# Fitting a minibinder to the strands and helices of a YbjN domain

A tryptophan on a beta strand is the landmark of this site on a YbjN domain-containing protein from an Actinomycetota bacterium. The site also includes a strand tyrosine, loops bearing glutamates and a helical patch rich in phenylalanine.

Target sequence: MSELFSEPDIEVIARHVDEWLAAYRQSHEVVVDAGRDPEAPRRWFMRMHGEEKEFTTIWLTLGQRTLRYETYVMPAPEENAEQLYEQALRRNAKLTGAHFSIGVENALFLRGELPITVLSEIEIDRVIGTLFAAVETHFPVLIRIGFASRFAE

Starting minibinder, 74 residues: MSKLEELKRRYIRIRNMLLGIRRFEPSPRADELYEEAKRIYKDLQDNPYVTLDEIEKMFEELEDKIFDYIMGKN

The two are predicted to dock like this:
């Protein structure tokens, strides 16, 4: 049975997320921007500069029971969609704390969630690192499947 | 399907892709690409001096730019 947090409790958690993201940014040069979504007060972004994918933006959304997180990996493939999505599914078996999913406009996302009851600075650091590393590991392969003609002749 | 209908569908696909990119990876460059998509579609609808082949080429070049943006080759 999951517990609902009161609105003041959720507000305290949200301010902790503010602090944890600010601390993460100060200690990681790859972070080029971070903050709250001005259109959604319980939603945050972190934009990171990568080697394989130039920019990865991680979104965090604090709900009543969970923190949901996601990153846009690539747009819908131009070709080989079946092969691309099969590869994403196979890679899910080897991921911990995140999974590929098909999202809006058939784009490929990495997503996950944490119960608020276990949320901490260590868990936020792990989420950010997991998503960033997974994009860096998998984006170069997956983009070459879904956009194959742009890499080959 | 007519070439006109194919180009309209191509625009919708490009627009929707750019809206997703703009929502989840907002940037001035993504906004520029979105505005370019709209300009090409306006020509398709309203400009009698642009052929369907020219519109197709404009969309292809835009798709190249979007791919370069995805890869970080702005």
């Amino acid at each position: 049975m999951s517990e609902l947090f009161s609105e003041p409790d959720i507000e305290v958690i949200a301010r902790h997320v503010d602090e944890w993201l600010a601390a993460y940014r100060q200690s990681h040069e790859v972070v080029v921007d971070a903050g709250r979504d001005p259109e959604a007060p319980r939603r945050w972004f972190m934009r990171m500069h990568g080697e394989e994918k130039e920019f990865t933006t991680i979104w965090l959304t604090l709900g009543q029971r969970t923190l949901r997180y996601e990153t846009y990996v690539m747009p819908a493939p131009e070709e080989n969609a079946e092969q691309l999505y099969e590869q994403a599914l196979r890679r899910n078996a080897k991921l911990t704390g995140a999974h590929f999913s098909i999202g809006v406009e058939n784009a490929l996302f990495l997503r996950g969630e944490l119960p608020i009851t276990v949320l901490s600075e260590i868990e936020i650091d792990r989420v950010i690192g997991t998503l960033f590393a997974a994009v860096e590991t998998h984006f170069p392969v997956l983009i070459r499947i879904g956009f194959a003609s742009r890499f080959a002749e | 399907m007519s070439k006109l209908e194919e180009l309209k569908r191509r625009y919708i696909r490009i627009r929707n892709m750019l809206l997703g990119i703009r929502r989840f990876e907002p940037s001035p460059r993504a906004d520029e690409l979105y505005e370019e998509a709209k300009r090409i579609y306006k020509d398709l609808q309203d400009n009698p001096y642009v052929t369907l082949d020219e519109i197709e080429k404009m969309f292809e070049e835009l798709e190249d730019k979007i791919f370069d943006y995805i890869m970080g080759k702005n």

All structures and binding outcomes here were predicted computationally, and none was measured. The binder met the target through helix 1, the following loop and helix 3. Each mutant was built on and compared with the baseline, meaning the best design up to that point. Substitutions always refer to the binder.

## The aromatic contacts of helices 1 and 3

Phe24Ile + Gly72Glu came out far behind in the prediction. On binder helix 1, Phe24 had nestled against target Tyr72, Val104 and Phe109 while its backbone hydrogen-bonded to Trp59. Binder Gly72, in a loop, had only grazed target Glu54. The mutant could not be placed reliably, so blaming the lost ring is an inference.

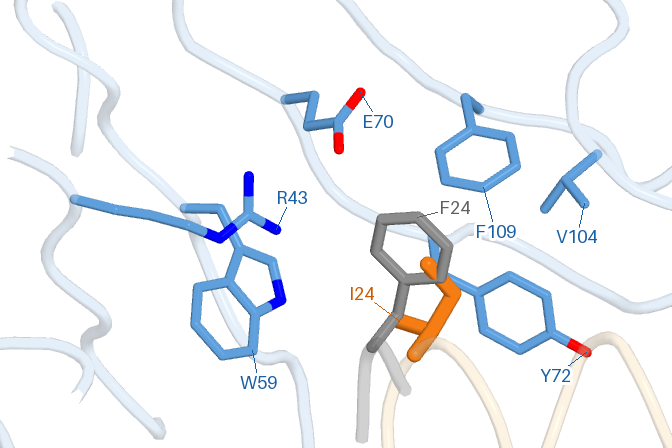
Phe24Ile near target Trp59, Tyr72 and Phe109, with the old side chain gray, the new one orange and target residues blue. The close-ups each come from a single predicted structure, whose polar contacts are dashed; the text follows the consensus of the predictions, so the two can differ.

With Asn16Leu + Phe67Tyr, computed binding went down sharply. Leucine on helix 1 still touched target Glu105 but lost the hydrogen bond. Tyrosine on helix 3 kept target Arg150 and Phe151 but lost Phe147, perhaps because a hydroxyl suits that oily patch poorly. Either change could have been responsible.

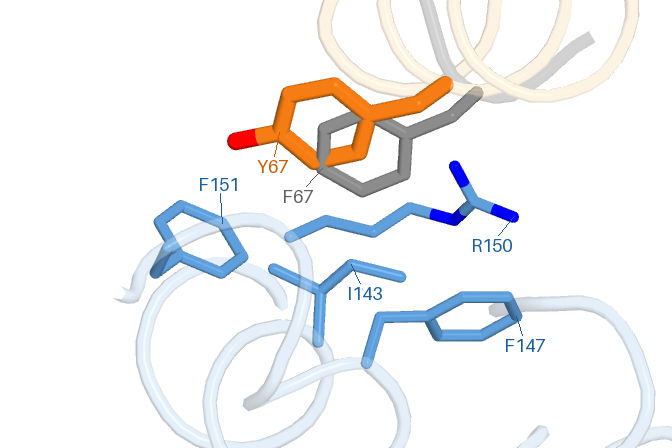
Phe67Tyr beside target Ile143, Phe147, Arg150 and Phe151.

Glu63Gln + Phe67Glu was predicted to be damaging. Gln63 on binder helix 3 replaced a like-charge encounter with target Glu78 by a hydrogen bond, but the new Glu67 brought another acid near Glu78. Binder Glu67 and Asp68 gained salt bridges to target Arg150, while binder Met71 lost target Phe139. The ion pairs apparently could not make up for these costs.

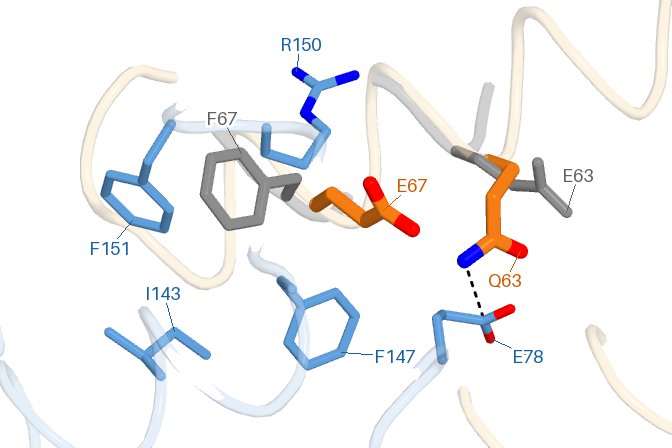
Glu63Gln + Phe67Glu with target Glu78, Phe147, Arg150 and Phe151.

Asn16Gly + Glu63Gln came out ahead in the prediction and became the baseline. Glycine gave up the hydrogen bond to target Glu105, and glutamine only brushed target Glu78 and Arg150. Relief of charge repulsion is a plausible explanation, although neither substitution was tested alone.

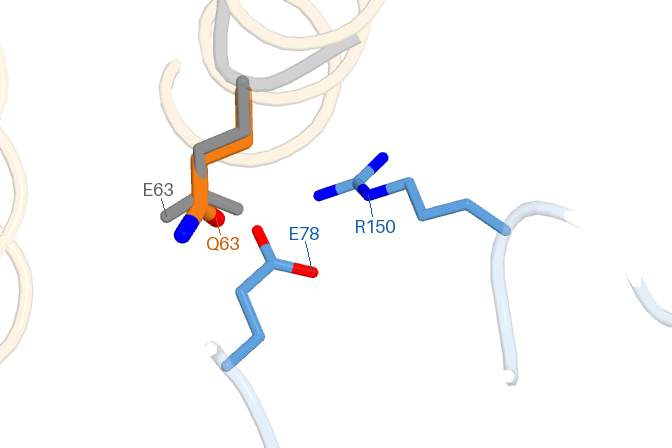
Glu63Gln near target Glu78 and Arg150.

## The binder loop and the surroundings of target Arg150

Predicted affinity fell steeply with Glu25Phe + Met71Gln. In the baseline, binder loop residue Glu25 formed salt bridges with target Arg47 and Lys53 and hydrogen bonds with Thr57. Phenylalanine traded these for contact with target Tyr72. On helix 3, glutamine kept target Phe151 but lost Phe139 and Ile143, so both polar and hydrophobic contacts suffered.

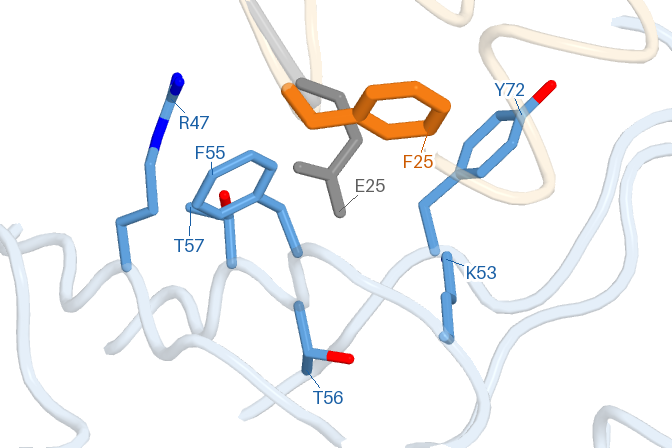
Glu25Phe among target Arg47, Lys53, Thr57 and Tyr72.

Pro26Glu + Gln63Met was expected to reduce affinity. Methionine settled against target Glu78 and Arg150, but binder position 26 lost its backbone hydrogen bond to target Arg47. Proline's rigidity may have held the loop in shape for that bond.

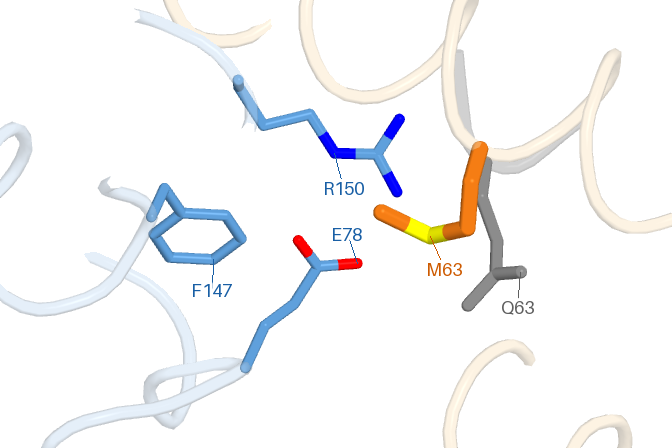
Gln63Met beside target Glu78, Phe147 and Arg150.

Asp64Glu + Phe67Trp finished behind in the prediction. The longer acid on helix 3 preserved the salt bridge to target Arg150, and tryptophan added target Ile143 to the old ring's contacts. However, binder Ile70 lost target Phe139, suggesting that extra bulk disturbed neighboring packing.

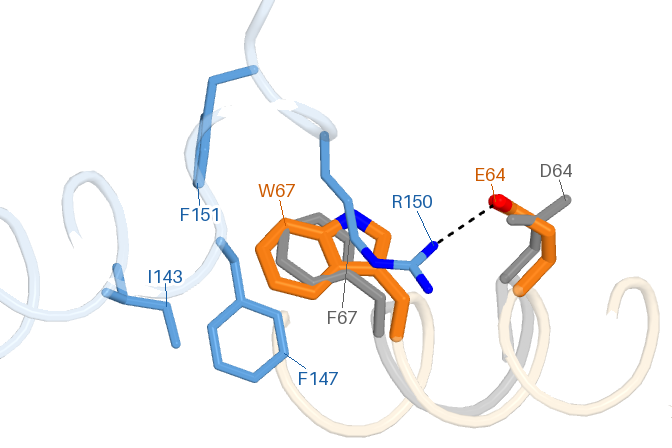
Asp64Glu + Phe67Trp with target Ile143, Phe147, Arg150 and Phe151.

For Gly20Ala + Glu25Asn, computed binding went up, and both substitutions were carried forward. Alanine, which generally stabilizes helices relative to glycine, lay lightly against target Tyr72, Val104 and Glu105. Asparagine surrendered the salt bridges but hydrogen-bonded to target Arg47, Thr57 and the Phe55 backbone. An amide can both donate and accept hydrogen bonds, which may suit these strands, though a steadier helix 1 could also have contributed.

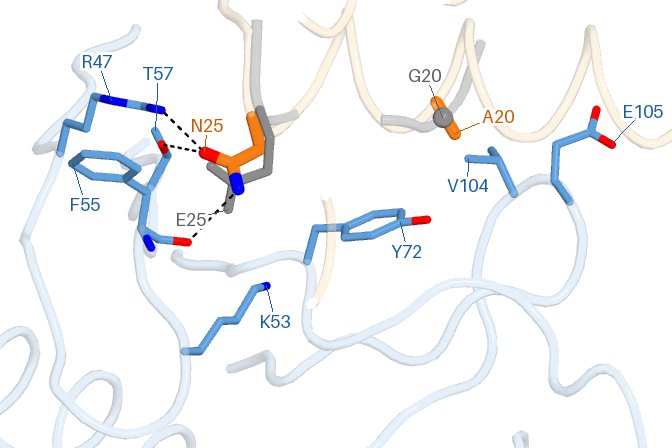
Gly20Ala + Glu25Asn near target Arg47, Phe55, Thr57 and Tyr72.

Asn25His + Asp64Asn lowered predicted affinity. Histidine bonded to target Thr57 and leaned on Phe55, but lost the bonds to Arg47 and the Phe55 backbone. The salt bridge from binder position 64 to target Arg150 became a hydrogen bond. New contacts from binder Pro26 to target Trp59 and binder Phe67 to target Ile143 evidently did not compensate.

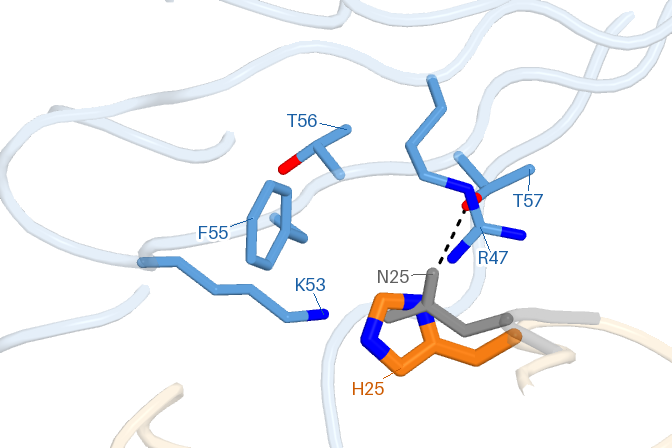
Asn25His among target Arg47, Phe55 and Thr57.

## Helix 1 and its neighbors along target Tyr72 and Pro75

Met17Ala + Ile21Met was predicted to be tolerated, leaving the baseline unchanged. Alanine largely withdrew from target Pro75, while the new methionine reached both Pro75 and Tyr72, possibly filling the gap. Binder Ala20 also gained contact with target Tyr72, and binder Ile70 with target Phe147.

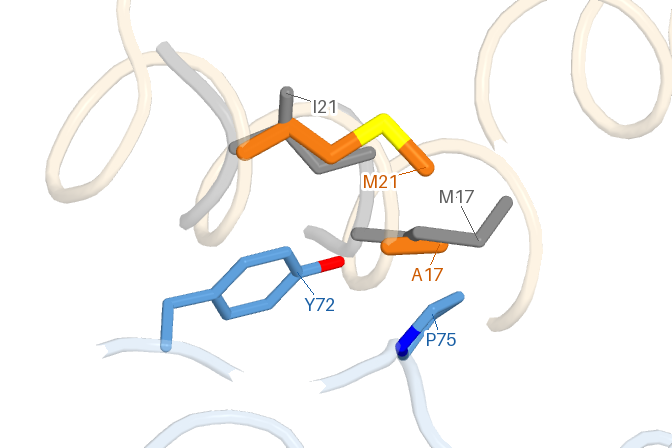
Met17Ala + Ile21Met beside target Tyr72 and Pro75.

Computed binding went down with Met17Glu + Gln63Lys. Lysine formed a salt bridge to target Glu78, but glutamate put a charge against the nonpolar ring of target Pro75, where methionine had rested. Shedding water from that charge may have been costly. Binder Asn25 also lost its bond to the target Phe55 backbone.

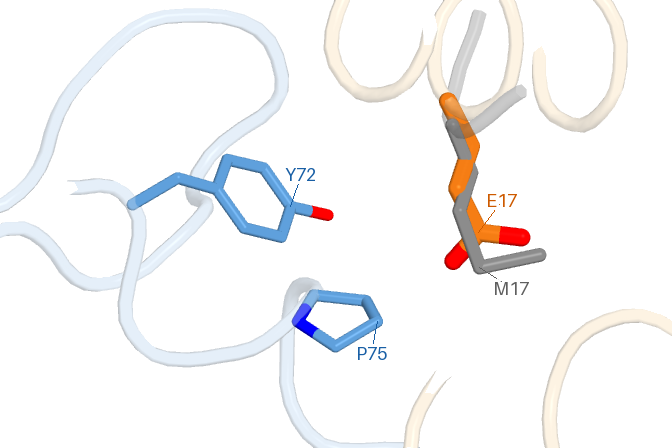
Met17Glu near target Tyr72 and Pro75.

Phe24Glu + Asn25Met was predicted to be severely damaging. Glutamate hydrogen-bonded to target Trp59 and, through its backbone, to Arg47 and Thr57, but lost Phe109. Methionine touched target Phe55 without asparagine's hydrogen bonds. Binder Ala20 and Arg23 gained contacts, while Ile21 and Ile70 lost target Tyr72 and Phe139 respectively, suggesting a shift into a poorer fit.

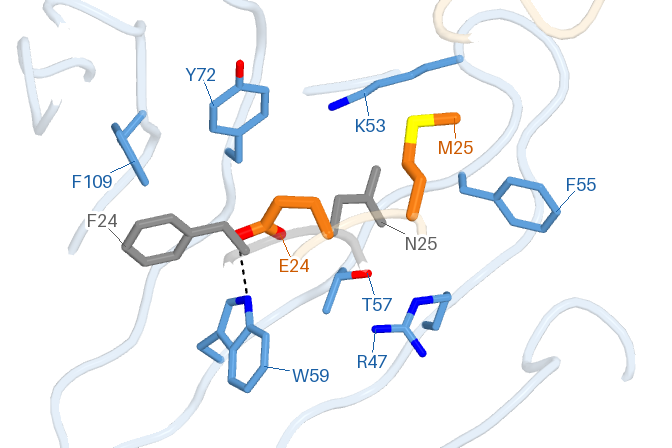
Phe24Glu + Asn25Met with target Arg47, Phe55, Trp59, Tyr72 and Phe109.

Gly16Tyr + Met17Lys trailed the baseline in the prediction. Tyrosine made fuller contact with target Glu105, and lysine lay against target Pro75, which may disfavor a charge of either sign. Binder Pro26 and Phe67 picked up target Trp59 and Ile143 respectively, but binder Asn25 again lost its bond to target Phe55.

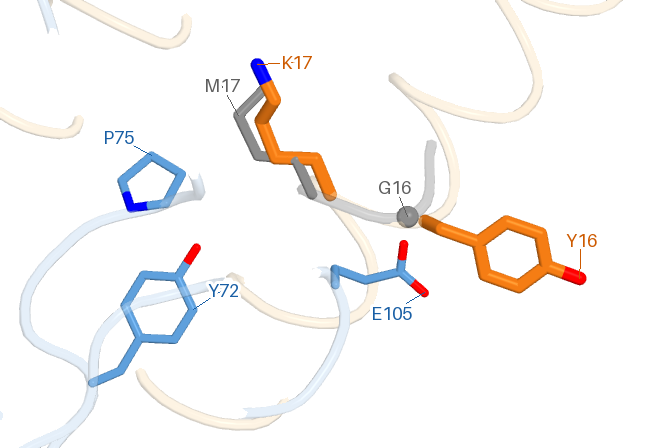
Gly16Tyr + Met17Lys beside target Tyr72, Pro75 and Glu105.

## The target's arginines and aromatic patches

With Ser27Thr + Asp64Asn, predicted affinity fell. The binder's loop serine had skimmed target Arg47, whereas threonine made no lasting contact. Asparagine again reduced the salt bridge with target Arg150 to a hydrogen bond. That repetition suggests the charge mattered, although the bond from binder Asn25 to target Phe55 disappeared too.

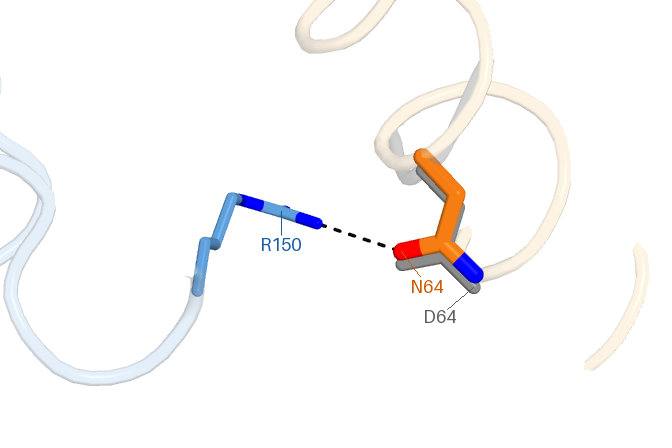
Asp64Asn next to target Arg150.

Phe24Gln + Phe67Asn was expected to reduce affinity greatly. Polar amides replaced the rings that had rested on target Tyr72 and Phe109 in one patch and Phe147, Arg150 and Phe151 in the other. No dependable binding arrangement emerged, consistent with a loss of hydrophobic anchoring.

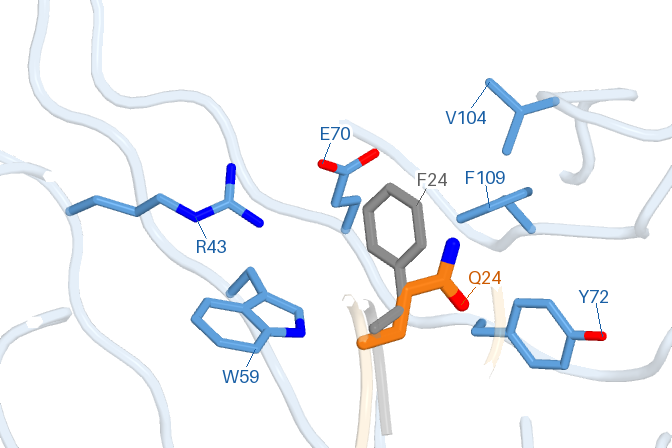
Phe24Gln, laid onto the earlier design's pose, near target Trp59, Tyr72 and Phe109.

Gly16Ala + Arg23Glu sent computed binding far down. Alanine sat more closely against target Glu105. On helix 1, glutamate removed a positive charge near target Arg43 and only glanced off Trp59. These contacts do not explain so large a drop.

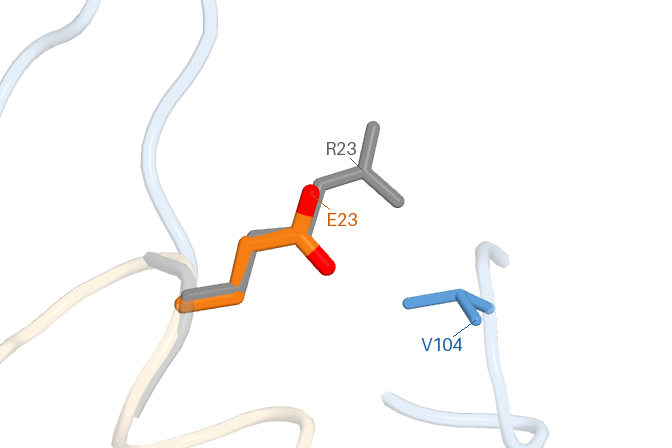
Arg23Glu shown with target Val104.

Met17His + Phe24Ile ended far behind in the prediction. The old side chains had covered target Pro75, Tyr72 and Phe109, and the mutant's placement was too uncertain to assign contacts. Phe24Ile had now fared this way with different partners, suggesting that a branched aliphatic side chain could not replace the flat ring.

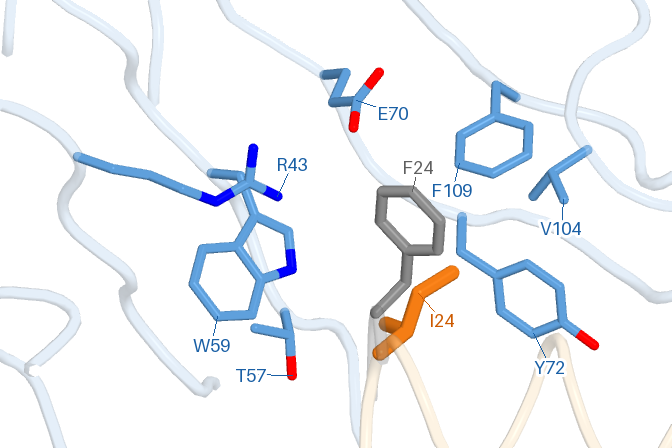
Phe24Ile among target Trp59, Tyr72, Val104 and Phe109.

## The whole interface

The best design carried Asn16Gly + Gly20Ala + Glu25Asn + Glu63Gln. It came out ahead of the starting design in the prediction, with a confidently modelled interface.

Final sequence: MSKLEELKRRYIRIRGMLLAIRRFNPSPRADELYEEAKRIYKDLQDNPYVTLDEIEKMFEELQDKIFDYIMGKN

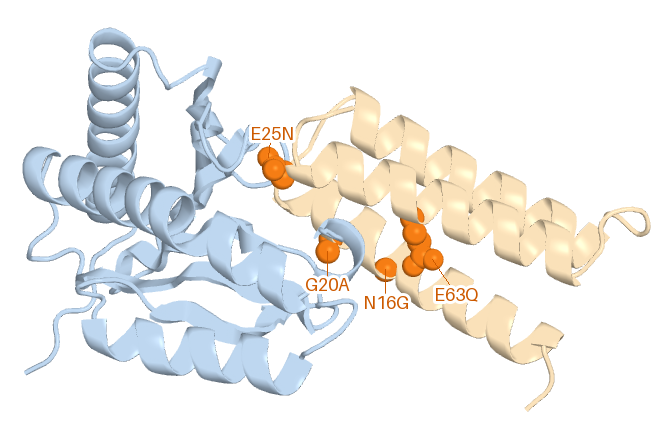
The final complex, with the target pale blue, the binder pale orange and side chains that differ from the start as orange spheres.

Because substitutions came in pairs, preferences at single positions remain inferences. The predictions favored binder Phe24 against target Tyr72 and Phe109, and binder Phe67 against target Phe147, Arg150 and Phe151. Nonpolar binder residues at 17, 21, 70 and 71 supported them, with some freedom to redistribute bulk between 17 and 21.

Among the polar contacts, the predictions favored binder Asn25 and Pro26 for hydrogen bonding to the target strands, Asp64 opposite target Arg150, and neutral Gln63 near target Glu78. On helix 1 they favored glycine at 16, alanine at 20 and keeping Arg23. They argued against replacing either anchoring phenylalanine, putting charge at 17, adding bulk at 25 or neutralizing 64, even when the mutant gained contacts elsewhere.